The target is peptidoglycan-associated lipoprotein from Alphaproteobacteria.

Target sequence: MYIFKTISAFIFSIFFLYSCTQQGAMEDVTTGLYEKGEMSYLDKQMTIPAKVYFDYDQYLITDMAQNTLDMQITWLEANPSKYILIEGHCDERGTREYNLALGERRANAVIEYLSSMGIAEGRLNTVSYGKERPDMEGSYSDAWQKNRRSVTTVDVDR

Starting minibinder: SEAERQARILSLNKQINKLLRAGKGPEEIAELLRQLAEVDPEEAGFMADFVVAYREQKAEAEREEQ

Modelled complex:
Amino acid sequence: MYIFKTISAFIFSIFFLYSCTQQGAMEDVTTGLYEKGEMSYLDKQMTIPAKVYFDYDQYLITDMAQNTLDMQITWLEANPSKYILIEGHCDERGTREYNLALGERRANAVIEYLSSMGIAEGRLNTVSYGKERPDMEGSYSDAWQKNRRSVTTVDVDR
Amino acid sequence: SEAERQARILSLNKQINKLLRAGKGPEEIAELLRQLAEVDPEEAGFMADFVVAYREQKAEAEREEQ
């Protein structure tokens, strides 16, 4: 069967390329040189994105956010001893008090999605930073879009 | 359209994640990865790497339980 041989060779080739690419990336990650606003990972080896994004003044989990959260869920199932802190963040517009509440709603929406997919709520916790921790400084559309986010982090204190 | 292309990518990713969580064999996932590669080769590469890494981490976790 030509299809089986072709598929097997493709998978092995991807595995080989993955090993070469990750060797360079692993050195960068082991130094801990992530800057605020750069790509961050929930798991550096699996390259799982830590951030999901929201539309202005909303806490709805979009289809794009679900794609990222599904990978995080798959990882959480493979790593059952890990506890997770979900950070909620906003862009600069509005009062600090309003954005603190909106960040909390965003983090809660993420937790509700993760728990609806089978992750035990006891593994999950939230914090809201409102607009106080921007990923990108500036009063313009691209900065605001990058700041409307939730960040999934491993809770190392647990 | 671009919206239809994005919807197909997200649908394929969701199917791959579902099969992976269910412990399905590599041939079913490989077919979905092949279909994904026809739509977006970079995304297919990313998802293939994700599948390989997940299986390695799950196998390691199962060994530690013994």
């Amino acid at each position: 069967m030509y299809i089986f041989k072709t598929i097997s060779a493709f998978i092995f080739s991807i595995f080989f390329l993955y090993s070469c690419t990750q060797q360079g990336a692993m050195e960068d990650v082991t130094t801990g040189l992530y800057e605020k606003g750069e790509m961050s990972y929930l798991d550096k080896q699996m390259t799982i994105p830590a951030k999901v994004y929201f539309d202005y003044d909303q806490y709805l989990i979009t289809d794009m956010a679900q794609n990222t959260l599904d990978m995080q869920i798959t990882w959480l199932e493979a790593n059952p001893s890990k506890y997770i802190l979900i950070e909620g963040h906003c862009d600069e517009r509005g009062t600090r008090e309003y954005n603190l509440a909106l960040g909390e709603r965003r983090a809660n929406a993420v937790i509700e999605y993760l728990s609806s997919m089978g992750i035990a709520e006891g593994r999950l916790n939230t914090v809201s930073y409102g607009k106080e921790r921007p990923d990108m400084e500036g009063s313009y559309s691209d900065a605001w879009q990058k700041n409307r986010r939730s960040v999934t982090t491993v809770d190392v204190d647990r | 359209s671009e919206a239809e292309r994005q919807a197909r990518i997200l649908s394929l990713n969701k199917q791959i994640n579902k099969l992976l969580r269910a412990g399905k064999g590599p041939e079913e996932i490989a077919e979905l990865l092949r279909q994904l590669a026809e739509v977006d080769p970079e995304e297919a590469g990313f998802m293939a790497d994700f599948v390989v890494a997940y299986r390695e981490q799950k196998a390691e976790a199962e060994r530690e339980e013994q």

All structures and outcomes here are computed predictions, and none has been tested experimentally.

## Step 1: Arg21→Trp

With Arg21→Trp in binder helix 1, predicted affinity is far lower than for the starting design. The arginine lies against target Ile73, Thr74 and Glu77, forms a salt bridge with Glu77 and hydrogen-bonds to the Met117 backbone. The variant has no reliable placement, plausibly because tryptophan lacks the charge and flexible reach these bonds use.

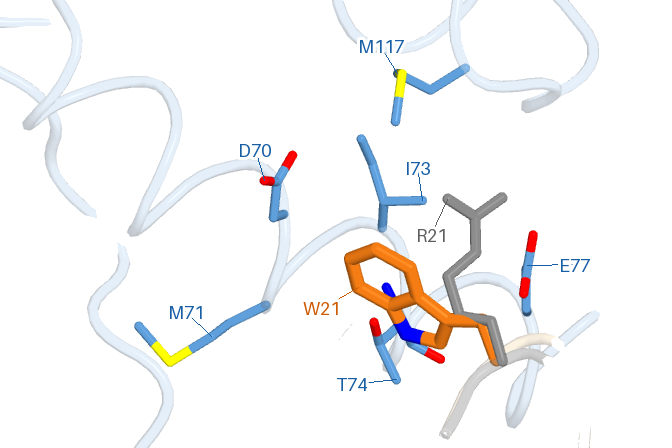
Arg21→Trp overlaid on the earlier pose, with the old side chain gray, the new one orange and target residues, including Ile73, Glu77 and Met117, blue. These views use one predicted model apiece and draw its polar contacts as dashes; the discussion ignores those that don't recur across predictions.

## Step 2: Asn17→Thr

The helix 1 variant Asn17→Thr is predicted to bind far more weakly, so the starting design remains the running best. Asn17 rests on target Asp70 and hydrogen-bonds to target Thr74. The shorter, branched threonine may not span that gap, though its modelled complex is too uncertain to tell.

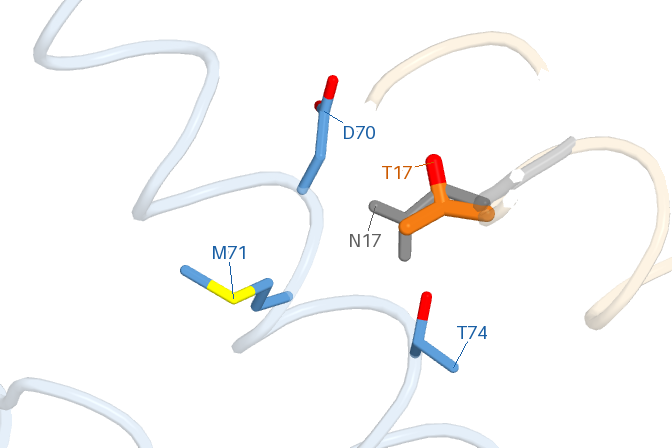
Asn17→Thr overlaid on the earlier pose, near target Asp70, Met71 and Thr74.

## Step 3: Gln6→Leu/Asn17→Phe

Gln6→Leu/Asn17→Phe, both in helix 1, is computed to be strongly favorable and becomes the running best. Leu6 packs against target Met64, which glutamine only grazes. Phe17 gives up the hydrogen bond to target Thr74, keeps Asp70 and adds Met71. The binder also shifts, bringing its Glu43 onto target Leu33 and its Phe46 onto target Tyr34. Nonpolar cover for the methionines probably helps, but neither swap can be credited alone.

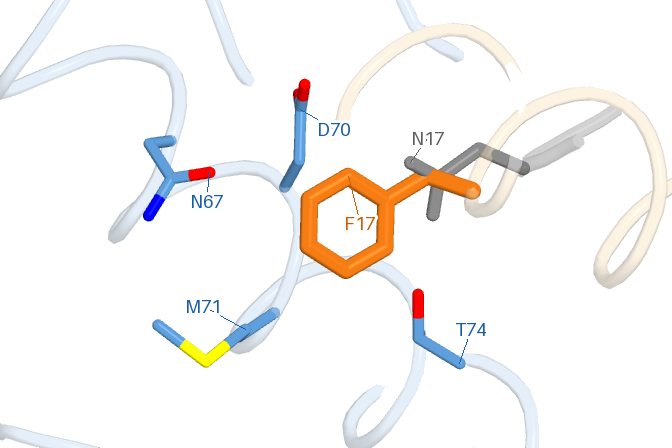
Asn17→Phe beside target Asn67, Asp70, Met71 and Thr74.

## Step 4: Arg21→Glu/Glu42→Arg

Predicted affinity drops sharply with Arg21→Glu/Glu42→Arg, and the pair is discarded. No dependable pose emerges. Binder Glu42, in helix 3, has no steady contact to lose, so the likelier cause is position 21, where an acid would repel target Glu77 instead of pairing with it.

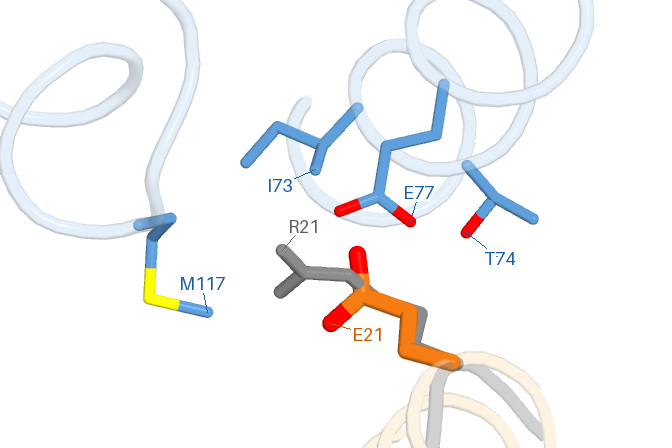
Arg21→Glu overlaid on the earlier pose, near target Ile73, Glu77 and Met117.

## Step 5: Phe17→Ala/Glu42→Arg

Phe17→Ala/Glu42→Arg is computed to be highly unfavorable and is not kept. The binder's placement becomes uncertain, perhaps because alanine cannot fill the ring's space against target Asp70 and Met71. Glu42→Arg is shared with the previous step and may contribute to both losses.

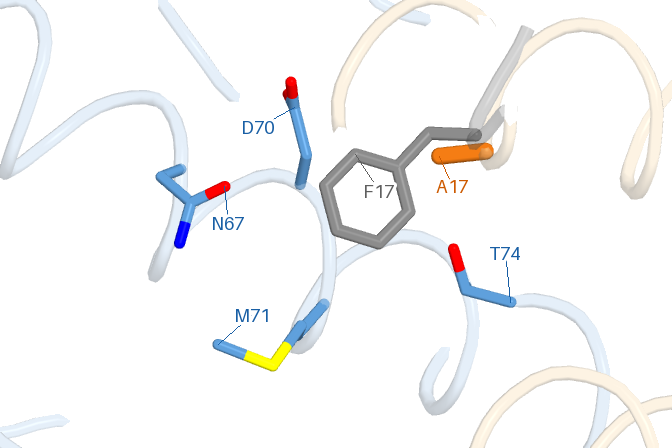
Phe17→Ala overlaid on the earlier pose, near target Asp70 and Met71.

## Step 6: Gly45→Glu/Ala53→Val

With Gly45→Glu/Ala53→Val in helix 3, the binder is predicted to bind more tightly, and both swaps carry forward. Position 45 has no steady target contact before or after, and position 53 meets target Met46 in both designs, so the contacts do not explain the gain. Replacing glycine may stabilize the helix, or valine may fit more snugly.

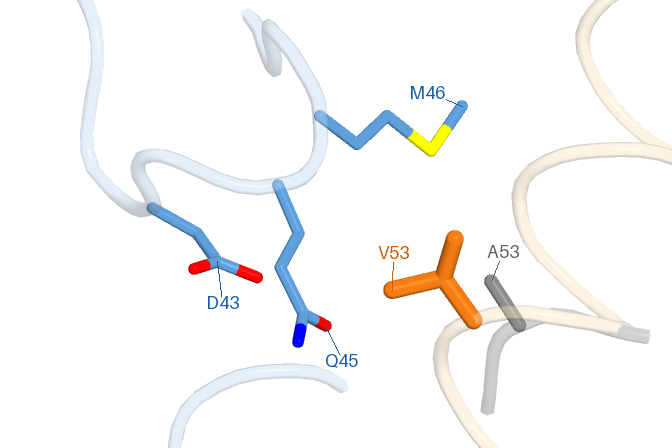
Ala53→Val beside target Asp43, Gln45 and Met46.

## Step 7: Glu42→Gln/Glu43→Thr

The helix 3 swaps Glu42→Gln/Glu43→Thr lower predicted affinity and are dropped. Glu43 lies against target Leu33 and hydrogen-bonds to target Tyr34, whereas threonine only brushes Leu33. Position 42 stays marginal. As the binder moves, its Phe46 gains target Thr47 and its Ile9 loses target Leu33. Reduced contact around Leu33 and Tyr34 may account for the decline.

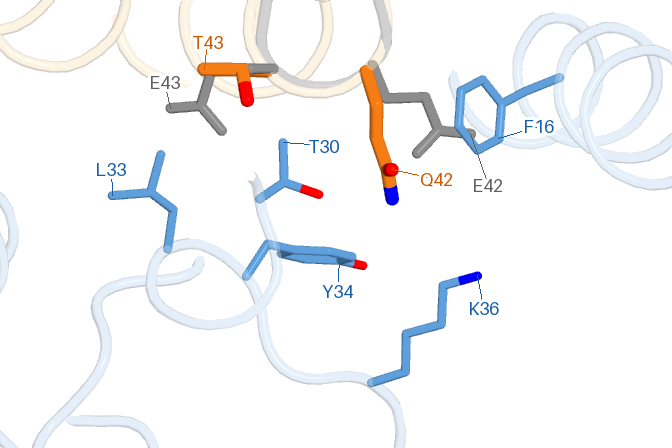
Glu42→Gln/Glu43→Thr near target Leu33, Tyr34 and Lys36, with the old binder overlaid on the new pose.

## Step 8: Phe50→Leu

Predicted affinity is higher with Phe50→Leu in helix 3, giving a new running best. Phenylalanine contacts target Met46, Ile48, Met71 and Thr74, while leucine sits against Tyr41 and Met46. In the shifted pose, binder Phe17 reaches target Thr74, binder Val53 meets target Tyr41, and binder Tyr54 hydrogen-bonds to target Glu77. Binder Ile9 and Glu43 lose target Leu33, and Glu43 also loses its bond to target Tyr34. The smaller side chain appears to permit a seating that outweighs these losses.

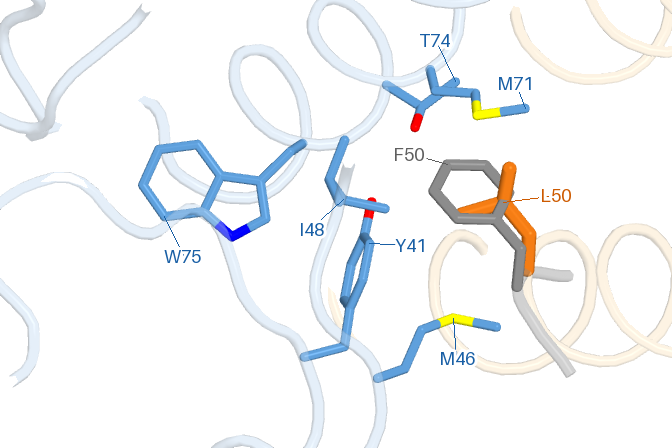
Phe50→Leu among target Tyr41, Met46, Ile48, Met71 and Thr74.

## Step 9: Leu50→Tyr

Leu50→Tyr is predicted to bind much more weakly, so leucine stays. Tyrosine trades target Tyr41 and Met46 for Ile48, Met71 and Thr74, hydrogen-bonding to Thr74 and the Met71 backbone. The pose changes: binder Arg21 gains target Thr74, binder Phe17 loses it, and binder Lys58 leaves target Glu77. The new bonds may not repay the cost of burying a hydroxyl and displacing the binder.

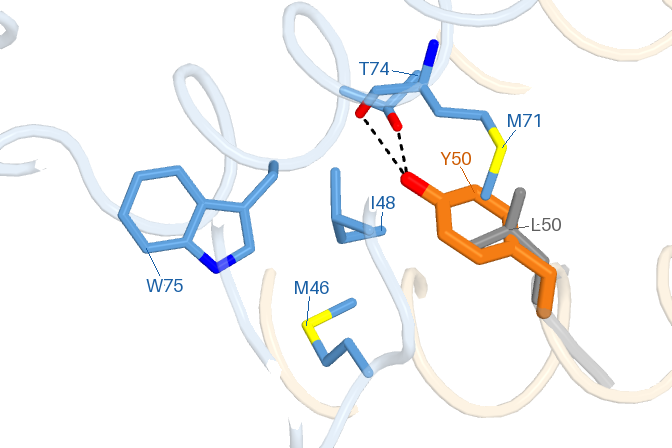
Leu50→Tyr near target Ile48, Met71 and Thr74, with the old binder overlaid on the new pose.

## Step 10: Phe46→Gln/Leu50→Met

The helix 3 pair Phe46→Gln/Leu50→Met is computed to be unfavorable and is set aside. Binder Phe46 covers target Met46 and Met71, whereas glutamine makes no lasting contact. Met50 turns to target Ile48 and Met71. Although binder Val53 gains target Met46 and binder Glu56 forms a salt bridge with target Lys44, the lost ring or the repacking at position 50 seems to cost more.

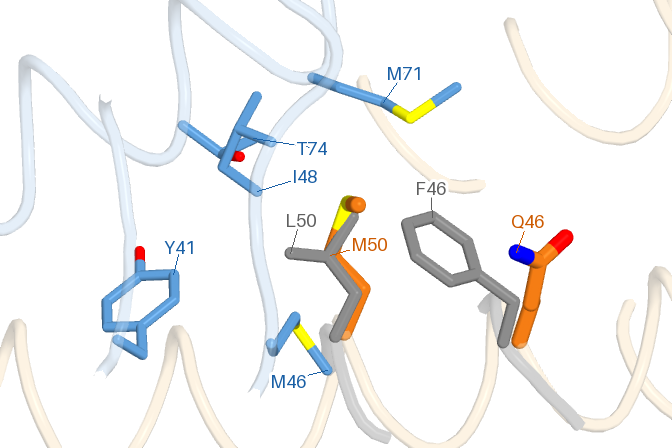
Phe46→Gln/Leu50→Met beside target Tyr41, Met46, Ile48 and Met71.

## Step 11: Phe17→Ile

Phe17→Ile leaves predicted affinity essentially unchanged, and the running best keeps phenylalanine. Isoleucine retains target Asp70 and Met71 but not Thr74. This suggests that a sizeable nonpolar side chain suffices here, aromatic or not.

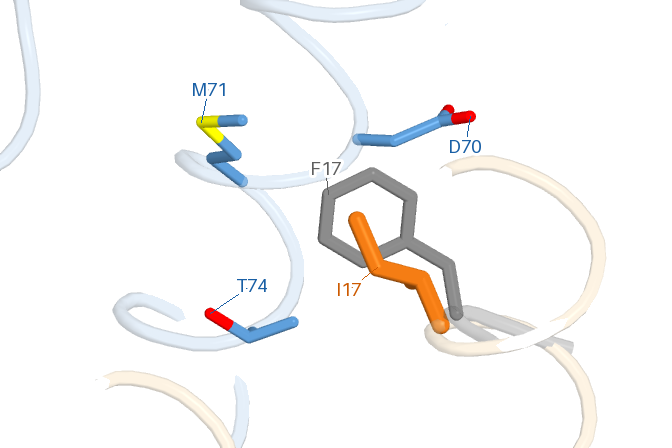
Phe17→Ile near target Asp70, Met71 and Thr74, with the old binder overlaid on the new pose.

## Step 12: Leu6→Val/Arg21→Gln

For Leu6→Val/Arg21→Gln, predicted affinity is far lower, and neither swap is kept. The complex cannot be modelled with confidence. Neutral glutamine cannot replace the salt bridge to target Glu77, and valine may fall short of target Met64; either could contribute.

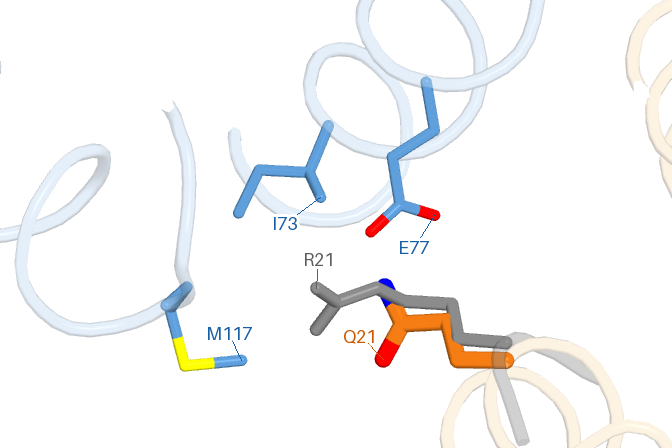
Arg21→Gln overlaid on the earlier pose, near target Ile73, Glu77 and Met117.

## Step 13: Arg21→Tyr/Phe46→Ile

Arg21→Tyr/Phe46→Ile is predicted to bind far more weakly than the running best. Its pose is unreliable. Like tryptophan, tyrosine offers no positive charge to target Glu77, while isoleucine may cover target Met46 and Met71 less well than phenylalanine.

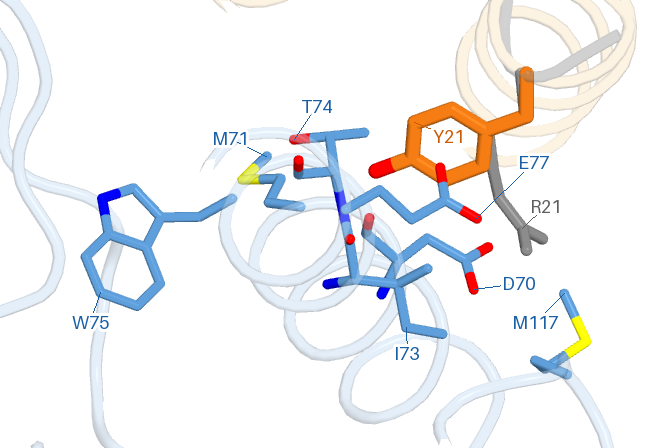
Arg21→Tyr overlaid on the earlier pose, near target Ile73, Thr74, Glu77 and Met117.

## Step 14: Phe17→Tyr/Leu50→Trp

Together, Phe17→Tyr/Leu50→Trp are computed to be very unfavorable and are not retained. Tyr17 keeps phenylalanine's partners. Trp50 spreads beyond target Tyr41 and Met46 to Ile48, Met71, Thr74 and Trp75, and hydrogen-bonds to Thr74. The binder shifts, bringing its Arg21 onto target Thr74 as in step 9. That resemblance points to bulk at position 50, though the added hydroxyl at 17 could also matter.

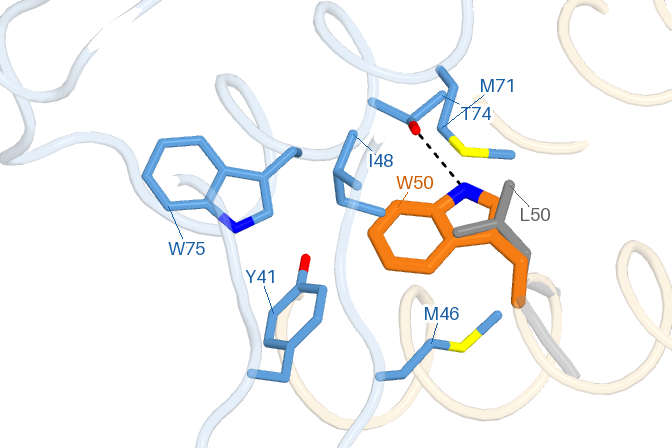
Leu50→Trp near target Tyr41, Met46, Thr74 and Trp75, with the old binder overlaid on the new pose.

## Step 15: Arg21→Leu/Glu43→Arg

Much weaker binding is predicted for Arg21→Leu/Glu43→Arg, leaving the running best unchanged. No clear binding position emerges. Binder Glu43 now only skims target Asn67 and Met71, so the more probable cause is leucine's inability to bond with target Glu77 and the Met117 backbone.

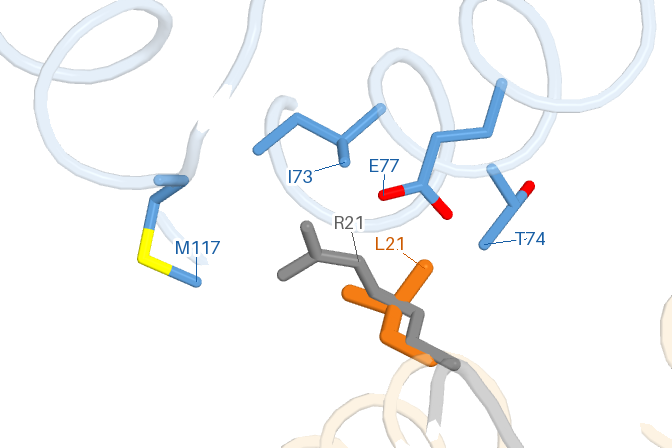
Arg21→Leu overlaid on the earlier pose, near target Ile73, Glu77 and Met117.

## Step 16: Leu10→Val/Asn13→His

Leu10→Val/Asn13→His in helix 1 greatly lowers predicted affinity and is discarded. Leu10 spans target Asp63, Met64 and Asn67, but the shorter valine misses Met64. His13 touches target Asn67 without the hydrogen bond that asparagine makes. Either loss could underlie the result.

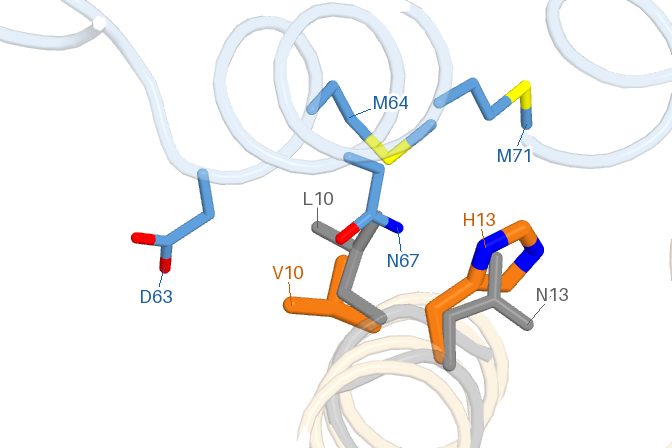
Leu10→Val/Asn13→His near target Asp63, Met64 and Asn67, with the old binder overlaid on the new pose.

## Step 17: Lys14→Glu/Leu50→Val

Against the running best, Lys14→Glu/Leu50→Val is computed to be strongly unfavorable. Lys14, in helix 1, hydrogen-bonds to target Gln66 and forms a salt bridge with target Asp70. The variant cannot be placed reliably, but glutamate would probably repel Asp70, and valine may not reach target Tyr41 and Met46.

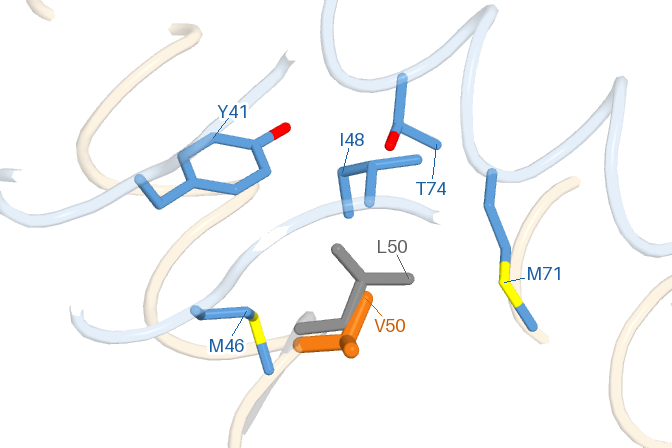
Leu50→Val overlaid on the earlier pose, near target Tyr41, Met46 and Ile48.

## Step 18: Asn13→Gln/Val53→Gln

With Asn13→Gln/Val53→Gln, predicted affinity is much lower, and the running best stands. The variant's contacts are uncertain. A longer amide at position 13 may misalign the hydrogen bond to target Asn67, while polar Gln53 may poorly replace valine against target Tyr41 and Leu42.

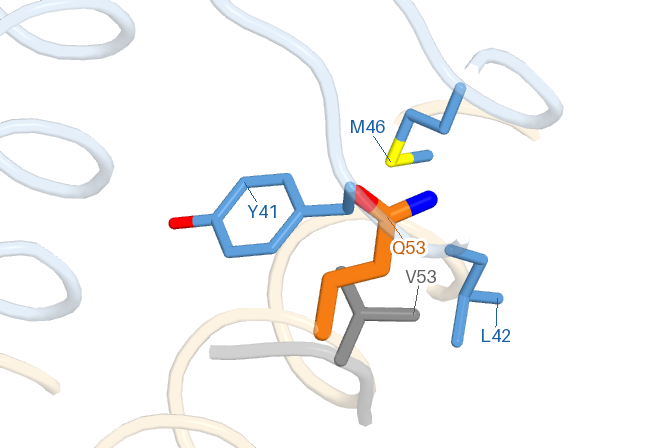
Val53→Gln overlaid on the earlier pose, near target Tyr41, Leu42 and Met46.

## Final design and target preferences

The overall best carries Gln6→Leu/Asn17→Phe/Gly45→Glu/Phe50→Leu/Ala53→Val. It is predicted to bind far more tightly than the starting design, with a confidently modelled interface.

Final sequence: SEAERLARILSLNKQIFKLLRAGKGPEEIAELLRQLAEVDPEEAEFMADLVVVYREQKAEAEREEQ

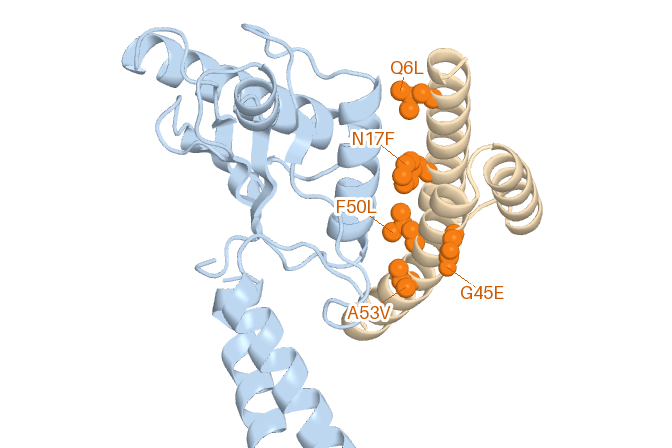
The final complex, with the target pale blue, the binder pale orange and side chains that differ from the start as orange spheres.

On binder helix 1, the predictions favor positive charges facing the target's acids: Arg21 at Glu77 and, on thinner evidence, Lys14 at Asp70. Every variant lacking Arg21 fares far worse, although only tryptophan is tested alone. They also favor Leu6 and Leu10 against target Met64, Asn13 bonded to target Asn67, and a substantial nonpolar residue, phenylalanine or isoleucine, at position 17 over target Asp70 and Met71.

On binder helix 3, they favor Phe46 against target Met46 and Met71, with medium-sized Leu50 and Val53 around target Tyr41. Binder Tyr54 and Gln57 hydrogen-bond to target Glu77 and Asn79, respectively, but are never varied.

The predictions argue against replacing the binder's interface-facing positive charges, placing small residues at position 17 or large rings at 50 and, less certainly, making 46 or 53 polar. Extra contacts and hydrogen bonds do not by themselves raise predicted affinity, particularly when the binder must move to make them.